# Reading an Interface: A Nanobody Against a DUF2262 Domain-Containing Protein

The target is a DUF2262 domain-containing protein from an Armatimonadota bacterium; the sequence shown may be one domain of it.

Target sequence: MEPFNFNDTTLGTLTWHSEYREWQGTVQITPTESIEVIISTGNDSSEPADALPEAREQWQTVLDALPKVRDAATAFCISRYCKVEPDHSLSDAEVADHLSMEGVTLQSGFLGAPTIMVHFSDGDLFGGHSVDVEMNGQGDIEGVFLNG

The binder is a nanobody, a single antibody domain that makes most of its contacts through three loops, CDR1 to CDR3.

Starting binder sequence: QVQLVESGGGSVQAGGSLRLSCAASGSTDGIFILGWFRQAPGKEREGVAALFLASGKTYYADSVKGRFTVSLDNAKNTVYLQMNSLKPEDTALYYCAAIKPRGPGGDPGSGRYYWGQGTQVTVSA

The two are predicted to dock like this:
Amino acid sequence: MEPFNFNDTTLGTLTWHSEYREWQGTVQITPTESIEVIISTGNDSSEPADALPEAREQWQTVLDALPKVRDAATAFCISRYCKVEPDHSLSDAEVADHLSMEGVTLQSGFLGAPTIMVHFSDGDLFGGHSVDVEMNGQGDIEGVFLNG
Amino acid sequence: QVQLVESGGGSVQAGGSLRLSCAASGSTDGIFILGWFRQAPGKEREGVAALFLASGKTYYADSVKGRFTVSLDNAKNTVYLQMNSLKPEDTALYYCAAIKPRGPGGDPGSGRYYWGQGTQVTVSA
Repeated sequence: MEPFNFNDTTLGTLTWHSEYREWQGTVQITPTESIEVIISTGNDSSEPADALPEAREQWQTVLDALPKVRDAATAFCISRYCKVEPDHSLSDAEVADHLSMEGVTLQSGFLGAPTIMVHFSDGDLFGGHSVDVEMNGQGDIEGVFLNG
Repeated sequence: QVQLVESGGGSVQAGGSLRLSCAASGSTDGIFILGWFRQAPGKEREGVAALFLASGKTYYADSVKGRFTVSLDNAKNTVYLQMNSLKPEDTALYYCAAIKPRGPGGDPGSGRYYWGQGTQVTVSA
């Protein structure tokens, strides 16, 4: 394993992990809040840096859509909580408070349709699962999943 | 993990059709893209078709648009590639692929593509 660092003006310090063919780093979503970023290449033969121009655009797409992304994760969790908890002991606000954004995966282009996934911890709302929001490159939300 | 098994490859004349199948098994929860890639001798592996499971949207390489169709049978966990109007240039080893998301705290390999062994398609002039 030969990781190396790259300082990107938009994405910050990134470390390349050749065994996984991905960049890993930390990006800021507010001045005081940061999350993990994973940038995966879609092609085993591409150079590591080839993914970075698209990843910068994808990250801007995420930043522009943050309120929409948070709302989608929250709505999904509220809806699911109402279905799986008969006594509904938590309010909508309390359900929302369980969610925390933890990371983003920026998948290098696959047939010209880049994949963005925003990852939330469920705060043990559903037993320690990830709540994943899938976005396309235009900032549209394609789906929300409970993963794990 | 995820296991992918392709079938349906073979030899066909130009202009003919084939239907590839890919059965997915194992830990299939969380797969968000199912797709097909191909690799001709001496060339890089290239994406052919993809299906995004949440939206049902499909995407195709320009070279196959209008001729190939990807589809999913959720009951059988099987993705298909219908290949019509085949050309000699479509000759390749075709791979099924599955992509699961990788997030913080996940295993380093969980966000990778999962690959089948491939099925050969040969198109004669």

Residues are numbered sequentially along each chain, not by an antibody scheme. The structures and outcomes below are all computed; none was measured.

The site lies mainly on the target's strands, with a few loops at its edges. It is rich in acid: the target's Glu22, Glu36, Glu102, Glu134 and Glu142 all belong to it. Between them lie greasy surfaces, notably Phe110 and Met117. In the starting model, the binder's Arg102 paired with the target's Glu22 and Glu36, and its Lys57 with Glu142. The binder's Ile33, Phe37 and Ala50 gathered around the target's Phe110, while its Phe32 covered Thr115 and Met117.

Each design below was compared with the running best, which changed only when a design was predicted to surpass it.

## 1. D29F

D29F was likely a wash, so the starting design remained the running best. Asp29, in CDR1 of the binder, had only grazed the target's Asn147. The phenylalanine lay against the target's Leu146, Asn147 and Gly148, a clear increase in contact. Perhaps this surface lies too far toward the edge for added aromatic contact to count for much.

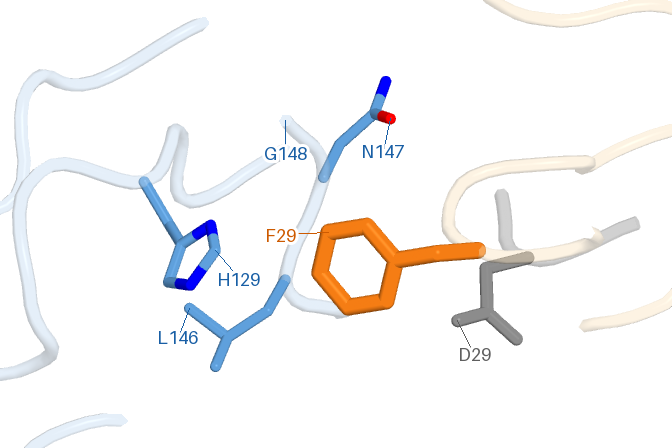
Close-up of D29F in the binder, old side chain gray and new one orange, with the target's His129, Leu146, Asn147 and Gly148 in blue. Only one of the repeated predictions is pictured each time, with dashes for its possible hydrogen bonds; the text follows the consensus of the predictions, so the two can differ.

## 2. Y59E and P101D

It is Y59E together with P101D whose consequences for binding are reported here: binding was predicted to improve, and the pair was carried forward. In CDR2, Tyr59 had covered the target's Leu111 and Ala113; Glu59 kept only Ala113. In CDR3, Pro101 had rested on the target's Met117, whereas Asp101 came near the target's Asp132, a like charge. Elsewhere, the backbone of the binder's Pro108 gained a hydrogen bond to the target's Tyr20, but Arg102 lost its backbone bond to His119 and Tyr113 left Phe110. These contacts do not explain the gain, and the two mutations were not separated.

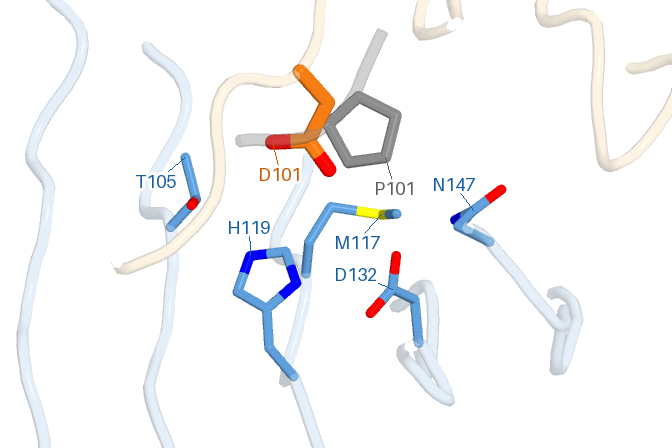
Close-up of P101D in the binder, with the target's Thr105, Met117, His119, Asp132 and Asn147.

## 3. P104R and P108I

P104R and P108I in the binder: likely a poorer binder than the running best, which was kept. Both prolines belong to CDR3. Pro104 had nestled against the target's Glu36, Gly103 and His119, and Pro108 had met Tyr20 through both its ring and its backbone. The model gave no dependable placement for the variant, so its new contacts cannot be read. Both mutations gave up a compact, rigid ring, which may have cost the loop its shape.

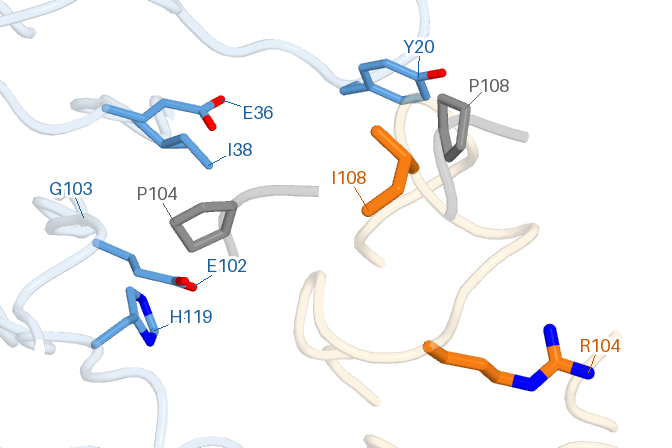
Close-up of P104R and P108I, laid onto the earlier design's pose, with the target's Tyr20, Glu36, Ile38, Glu102, Gly103 and His119.

## 4. R112E

Against the running best, R112E likely lost on binding, and by a wide margin; it was not kept. Arg112, late in CDR3, had lain along the target's Ser40 and hydrogen bonded to Gln107. With glutamate there, the complex could not be modelled with confidence. The mutation replaced a positive charge with a negative one on a surface already crowded with acids, and repulsion is the likely reason.

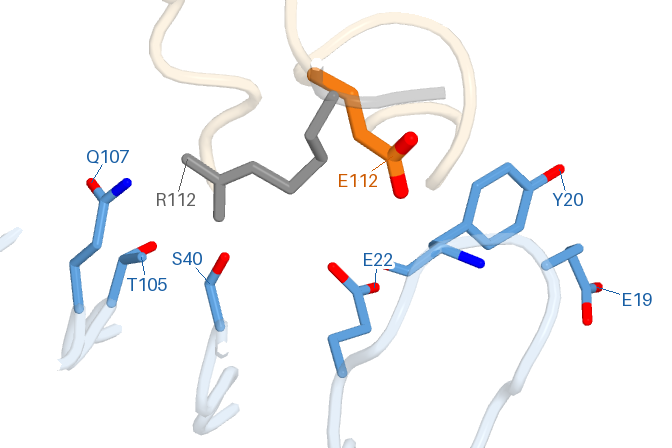
Close-up of R112E in the binder, with the target's Glu19, Tyr20, Glu22, Ser40, Thr105 and Gln107.

## 5. S55L and G111A

Owing to S55L and G111A, the complex was predicted to weaken greatly, and the running best stood. Ser55, in CDR2, had only skirted the target's Glu134, Glu142 and Phe145. Gly111, in CDR3, had no lasting contact with the target. No trustworthy arrangement emerged for the double variant. Leucine is much bulkier than serine and may have crowded the spot, but the two mutations came together, so neither can be blamed alone.

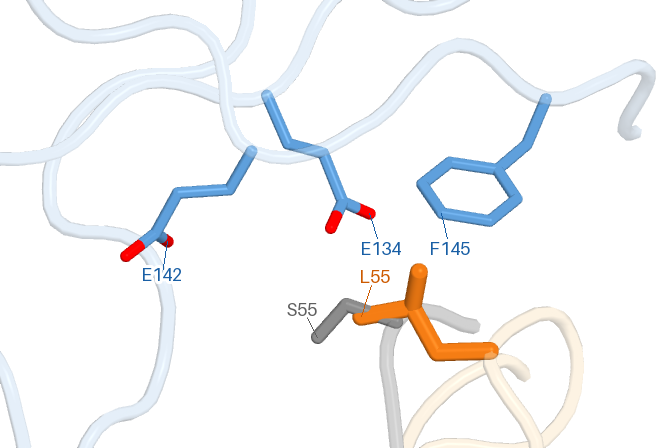
Close-up of S55L in the binder, with the target's Glu134, Glu142 and Phe145.

## 6. R102F and R112K

R102F with R112K was likely a wash, and the running best was unchanged. In CDR3, Arg102 had touched the target's Tyr20 and formed a salt bridge with Glu22; Phe102 found no stable partner. Lys112 merely brushed the target's Glu19, Tyr20 and Ser40, giving up arginine's hydrogen bond to Gln107. Other contacts arose: Asp101 moved from the target's Asp132 to Thr105, the backbone of Ser110 bonded to Glu22, and Tyr113 returned to Phe110, though Pro108 lost its bond to Tyr20. These shifts may have offset the lost salt bridge.

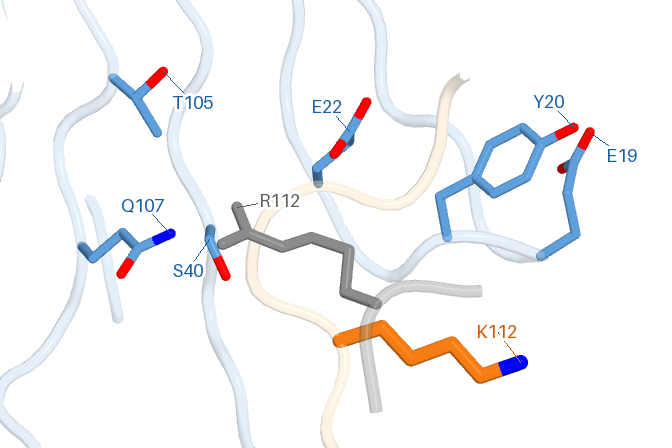
Close-up of R112K in the binder, with the target's Glu19, Tyr20, Glu22, Ser40, Thr105 and Gln107.

## 7. P104S and P108R

It is P104S together with P108R whose consequences for binding are reported here: binding was predicted to worsen, and the pair was dropped. The starting contacts were those already described, Pro104 against the target's Glu36, Gly103 and His119, and Pro108 against Tyr20. Once more, the variant's pose was too uncertain to interpret. Serine is small and arginine large, so size alone does not account for the losses at these positions; the loss of proline's stiffness is a reason that fits both pairs.

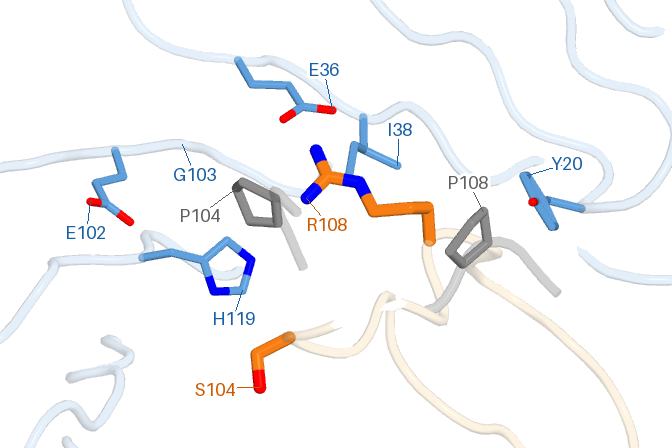
Close-up of P104S and P108R, laid onto the earlier design's pose, with the target's Tyr20, Glu36, Ile38, Glu102, Gly103 and His119.

## 8. A54T

A54T in the binder: likely on par with the running best, which therefore stayed. Ala54, in CDR2, had sat against the target's Phe145. Thr54 kept that contact and added a hydrogen bond to Glu134. Elsewhere, the binder's Tyr113 gained a hydrogen bond to the target's Gln107, while Lys57 lost its close packing with Glu142. The gain of one polar contact may simply have been balanced by the loosening of another.

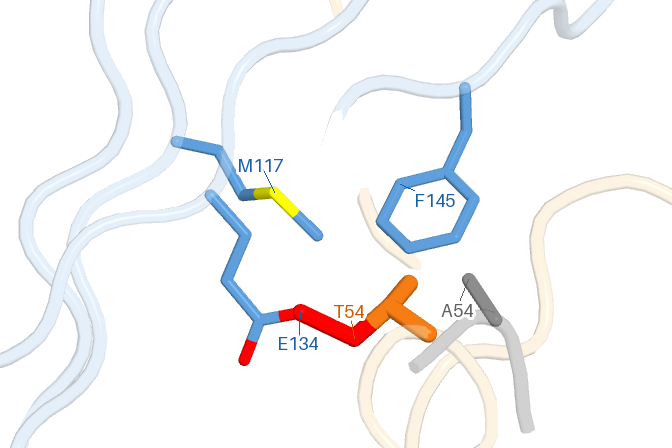
Close-up of A54T in the binder, with the target's Met117, Glu134 and Phe145.

## 9. R102H and P104K

Against the running best, R102H with P104K likely lost on binding, and the running best was retained. Arg102 had held the target's Glu22 in a salt bridge, and Pro104 had rested on Glu36, Gly103 and His119. Neither replacement could be placed reliably. Losing the arginine is not a sufficient explanation, since R102F had been tolerated alongside R112K. Losing Pro104 is the more plausible cause, though this pair does not prove it.

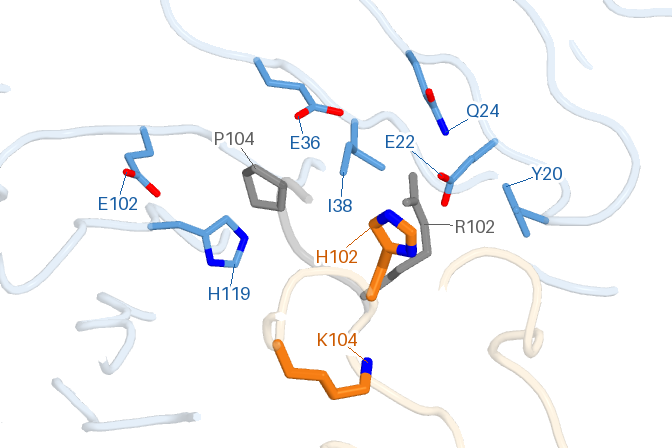
Close-up of R102H and P104K, laid onto the earlier design's pose, with the target's Tyr20, Glu22, Gln24, Glu36, Ile38, Glu102 and His119.

## 10. G105R

Owing to G105R, the complex was predicted to strengthen, and this design became the running best. Gly105, in CDR3, had scarcely met the target's Glu36. Arg105 formed a salt bridge with Glu102 and hydrogen bonds to Ser121 and to the backbone of Gly128 and His129. Arg102 also regained a backbone bond, to the target's Thr105, and Tyr113 returned to Phe110; Pro108 and Arg112 each lost a hydrogen bond. A long, positive side chain beside an acidic residue is the likely reason, and here the mutation stood alone.

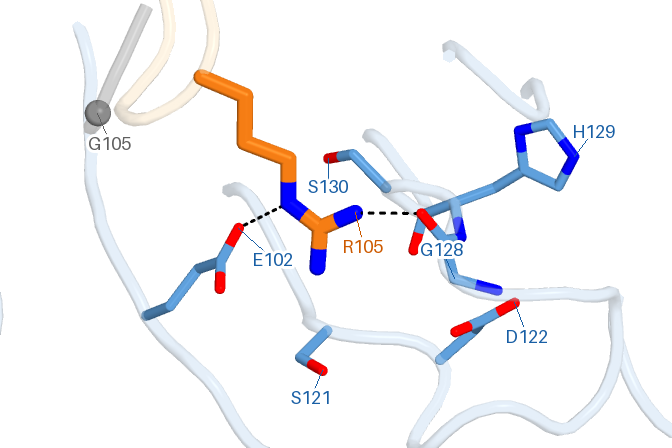
Close-up of G105R in the binder, with the target's Glu102, Ser121, Asp122, Gly128, His129 and Ser130.

## 11. I99V and G109F

I99V with G109F was likely a setback, and a large one, so the running best remained. Ile99, in CDR3, had pressed on the target's Phe110, and the backbone of the binder's Gly109 had bonded to Glu22. The model did not settle on a believable pose for the variant. Valine is a mild change from isoleucine, whereas phenylalanine is far larger than glycine; the latter is the likelier culprit, but the mutations were not tested apart.

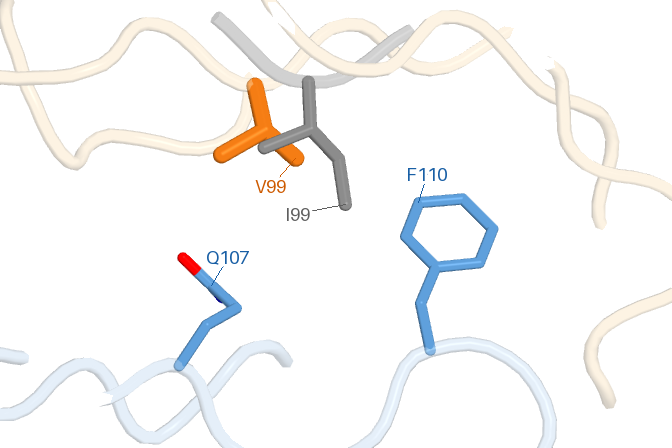
Close-up of I99V in the binder, with the target's Gln107 and Phe110.

## 12. A54Y and R112K

It is A54Y together with R112K whose consequences for binding are reported here: binding was predicted to improve, and both mutations were carried forward. Ala54 had reached only the target's Phe145; Tyr54 spread over Met117, Phe145 and Asn147. At position 112, a faint touch on the target's Asp44 became a faint touch on Gly42. Ser55 also gained a hydrogen bond to Glu134. The larger aromatic surface of Tyr54 is the likely reason, though this pair alone cannot establish it.

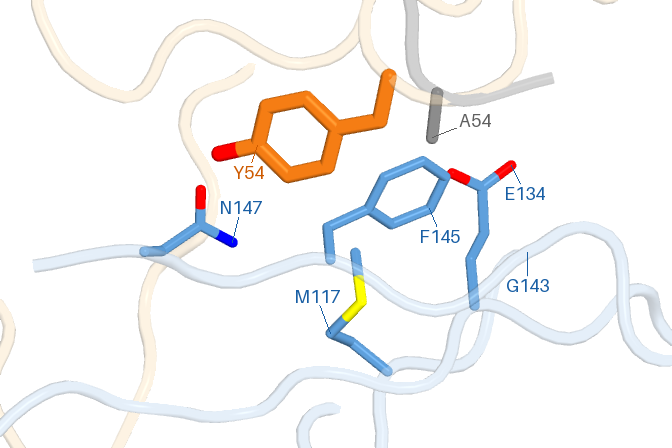
Close-up of A54Y in the binder, with the target's Met117, Glu134, Gly143, Phe145 and Asn147.

## 13. S55T

S55T in the binder: likely a far poorer binder than the running best, so serine was kept. Ser55 had hydrogen bonded to the target's Glu134 and lain against Glu142. Thr55 touched Glu142 and Phe145 but lost the bond to Glu134. Nearby contacts also slipped: Phe32 left Gln107, Lys57 no longer packed with Glu142, and Tyr113 lost its bond to the backbone of the target's Gly109. Threonine's extra methyl group may have been enough to disturb a tight fit.

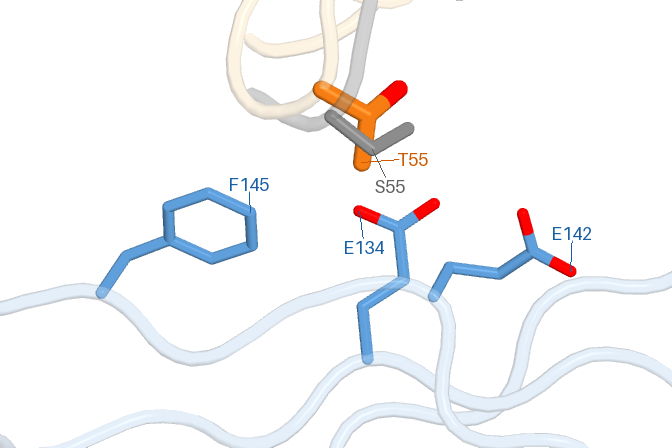
Close-up of S55T in the binder, with the target's Glu134, Glu142 and Phe145.

## 14. L34A

Against the running best, L34A likely tied on binding, and the running best did not change. Leu34, in CDR1, had made only marginal contact with the target's Phe110, and Ala34 did the same. With so little at stake in the interface, trimming the side chain was expected to matter little.

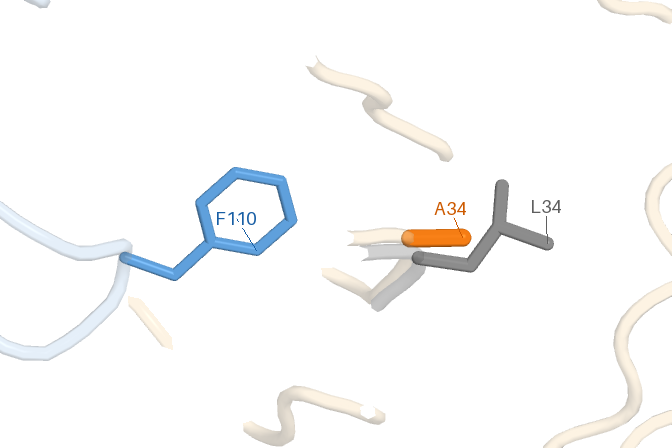
Close-up of L34A in the binder, with the target's Phe110.

## 15. Y54A

Owing to Y54A, the complex was predicted to weaken greatly, and Tyr54 stayed. The mutation restored the original alanine while leaving Lys112 in place, so it isolates the tyrosine. Contact with the target's Met117 and Asn147 vanished, leaving only Phe145. Phe32 also left Gln107, and Ala97 left Phe110, while Pro104 gained Glu36. The loss of broad aromatic contact is the likely reason.

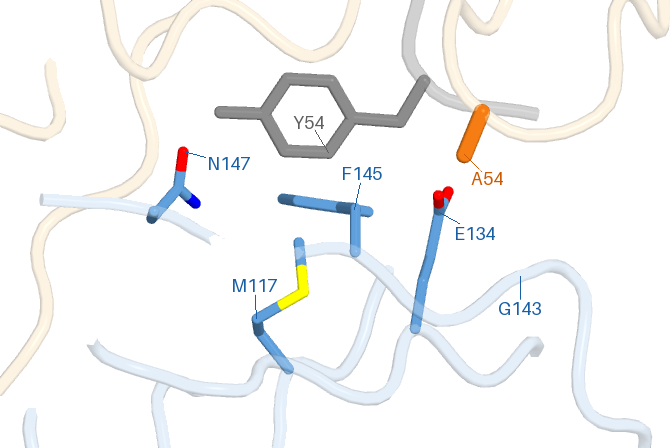
Close-up of Y54A in the binder, with the target's Met117, Glu134, Gly143, Phe145 and Asn147.

## 16. K57Y

K57Y was likely a setback, and the lysine was kept. Lys57, in CDR2, had formed a salt bridge with the target's Glu142 and packed along it. Tyr57 found no lasting contact. Glu59 did pick up the target's Leu111, but Phe32 lost Gln107. Tyrosine carries no positive charge to answer the glutamate, which probably explains the decline.

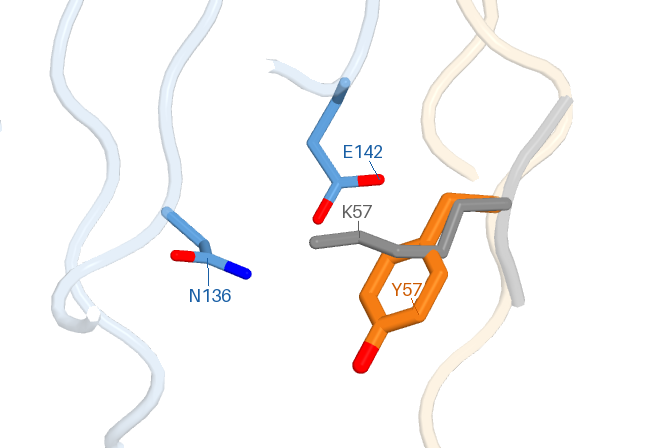
Close-up of K57Y in the binder, with the target's Asn136 and Glu142.

## 17. G35R

It is G35R whose consequences for binding are reported here: binding was predicted to worsen greatly, and the mutation was discarded. Gly35, at the end of CDR1, had just met the target's Phe110. No credible pose was obtained with arginine. A long, charged side chain probably had no room in this greasy, closely packed part of the interface.

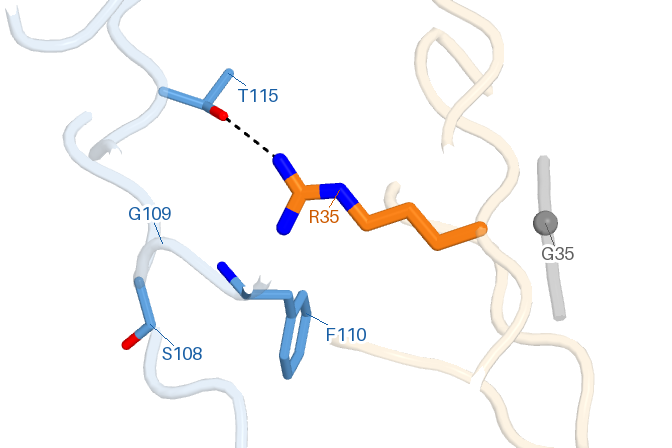
Close-up of G35R in the binder, with the target's Ser108, Gly109, Phe110 and Thr115.

## 18. R102P and G106R

R102P and G106R in the binder: likely a poorer binder than the running best, which was left as it was. Arg102 had paired with the target's Glu22, lain on Ile38 and bonded to Thr105 through its backbone; Pro102 merely touched Ile38 and Thr105. Gly106, previously idle, became an arginine with a salt bridge to Glu36 and a hydrogen bond to Gln24. Yet Arg105 lost its bonds to Ser121 and to the backbone of His129, and Phe32 left Thr115. The new charge pair may have come at the expense of better-placed ones.

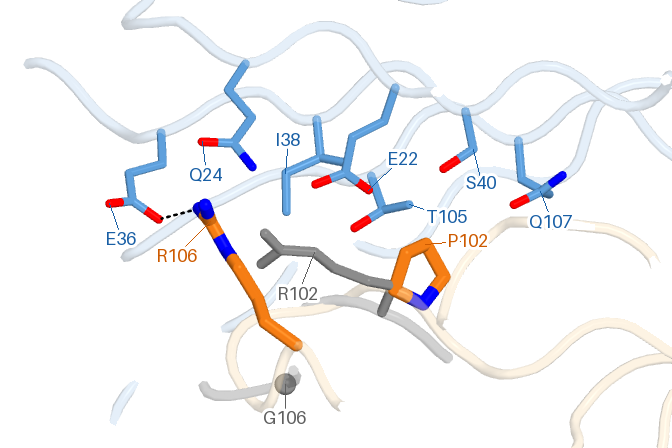
Close-up of R102P and G106R in the binder, with the target's Glu22, Gln24, Glu36, Ile38, Ser40, Thr105 and Gln107.

## The final design

The best design overall was the one reached with A54Y and R112K, which also carried Y59E, P101D and G105R. It was predicted to be far better than the start, with moderate confidence in its modelled interface.

Final binder sequence: QVQLVESGGGSVQAGGSLRLSCAASGSTDGIFILGWFRQAPGKEREGVAALFLYSGKTEYADSVKGRFTVSLDNAKNTVYLQMNSLKPEDTALYYCAAIKDRGPRGDPGSGKYYWGQGTQVTVSA

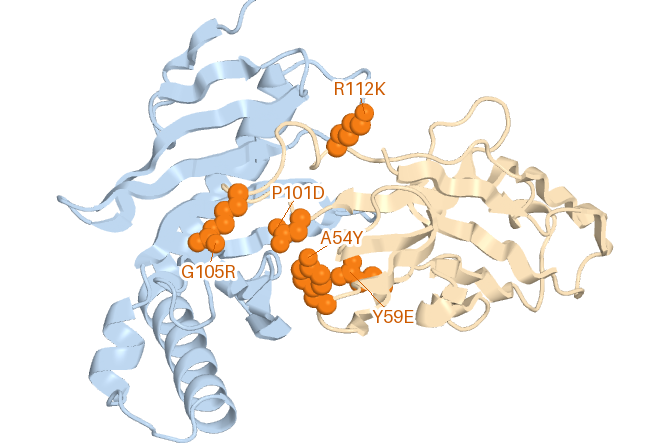
The whole final complex, target pale blue and binder pale orange, with the side chains that differ from the start as orange spheres.

## What this target wants from a binder

The predictions favor a binder that answers the target's acids with well-placed positive charge and covers its greasy patches with fitted nonpolar surface. The clearest single lessons lie at three binder positions. Position 54 favors a large aromatic: tyrosine spans the target's Met117, Phe145 and Asn147, threonine brought no gain over alanine in an earlier background, and returning to alanine was costly. Position 105 favors arginine, which reaches Glu102. Position 57 favors lysine, facing Glu142.

Position 55 favors a small serine; threonine alone was predicted to be far worse, and leucine failed in company. Around the target's Phe110, the binder's Ile33, Phe37, Ala50, Ala97 and Ile99 form a nonpolar cluster. Arginine at position 35 beside it is to be avoided, whereas position 34 tolerates alanine.

Other lessons carry more doubt. Every replacement of Pro104 was predicted to do worse, but always with a partner mutation, so keeping proline is prudent rather than proven. The same caution applies to Pro108 and Gly109. Position 112 disfavors glutamate but accepts lysine in combination. Arg102 pairs with Glu22, yet phenylalanine there was tolerated once, so its charge seems helpful rather than indispensable. Glu59 and Asp101 arrived together, and their contacts do not show why they helped; they are no license to add acid elsewhere.

The broader lesson is that a new contact has value only if the existing ones survive it.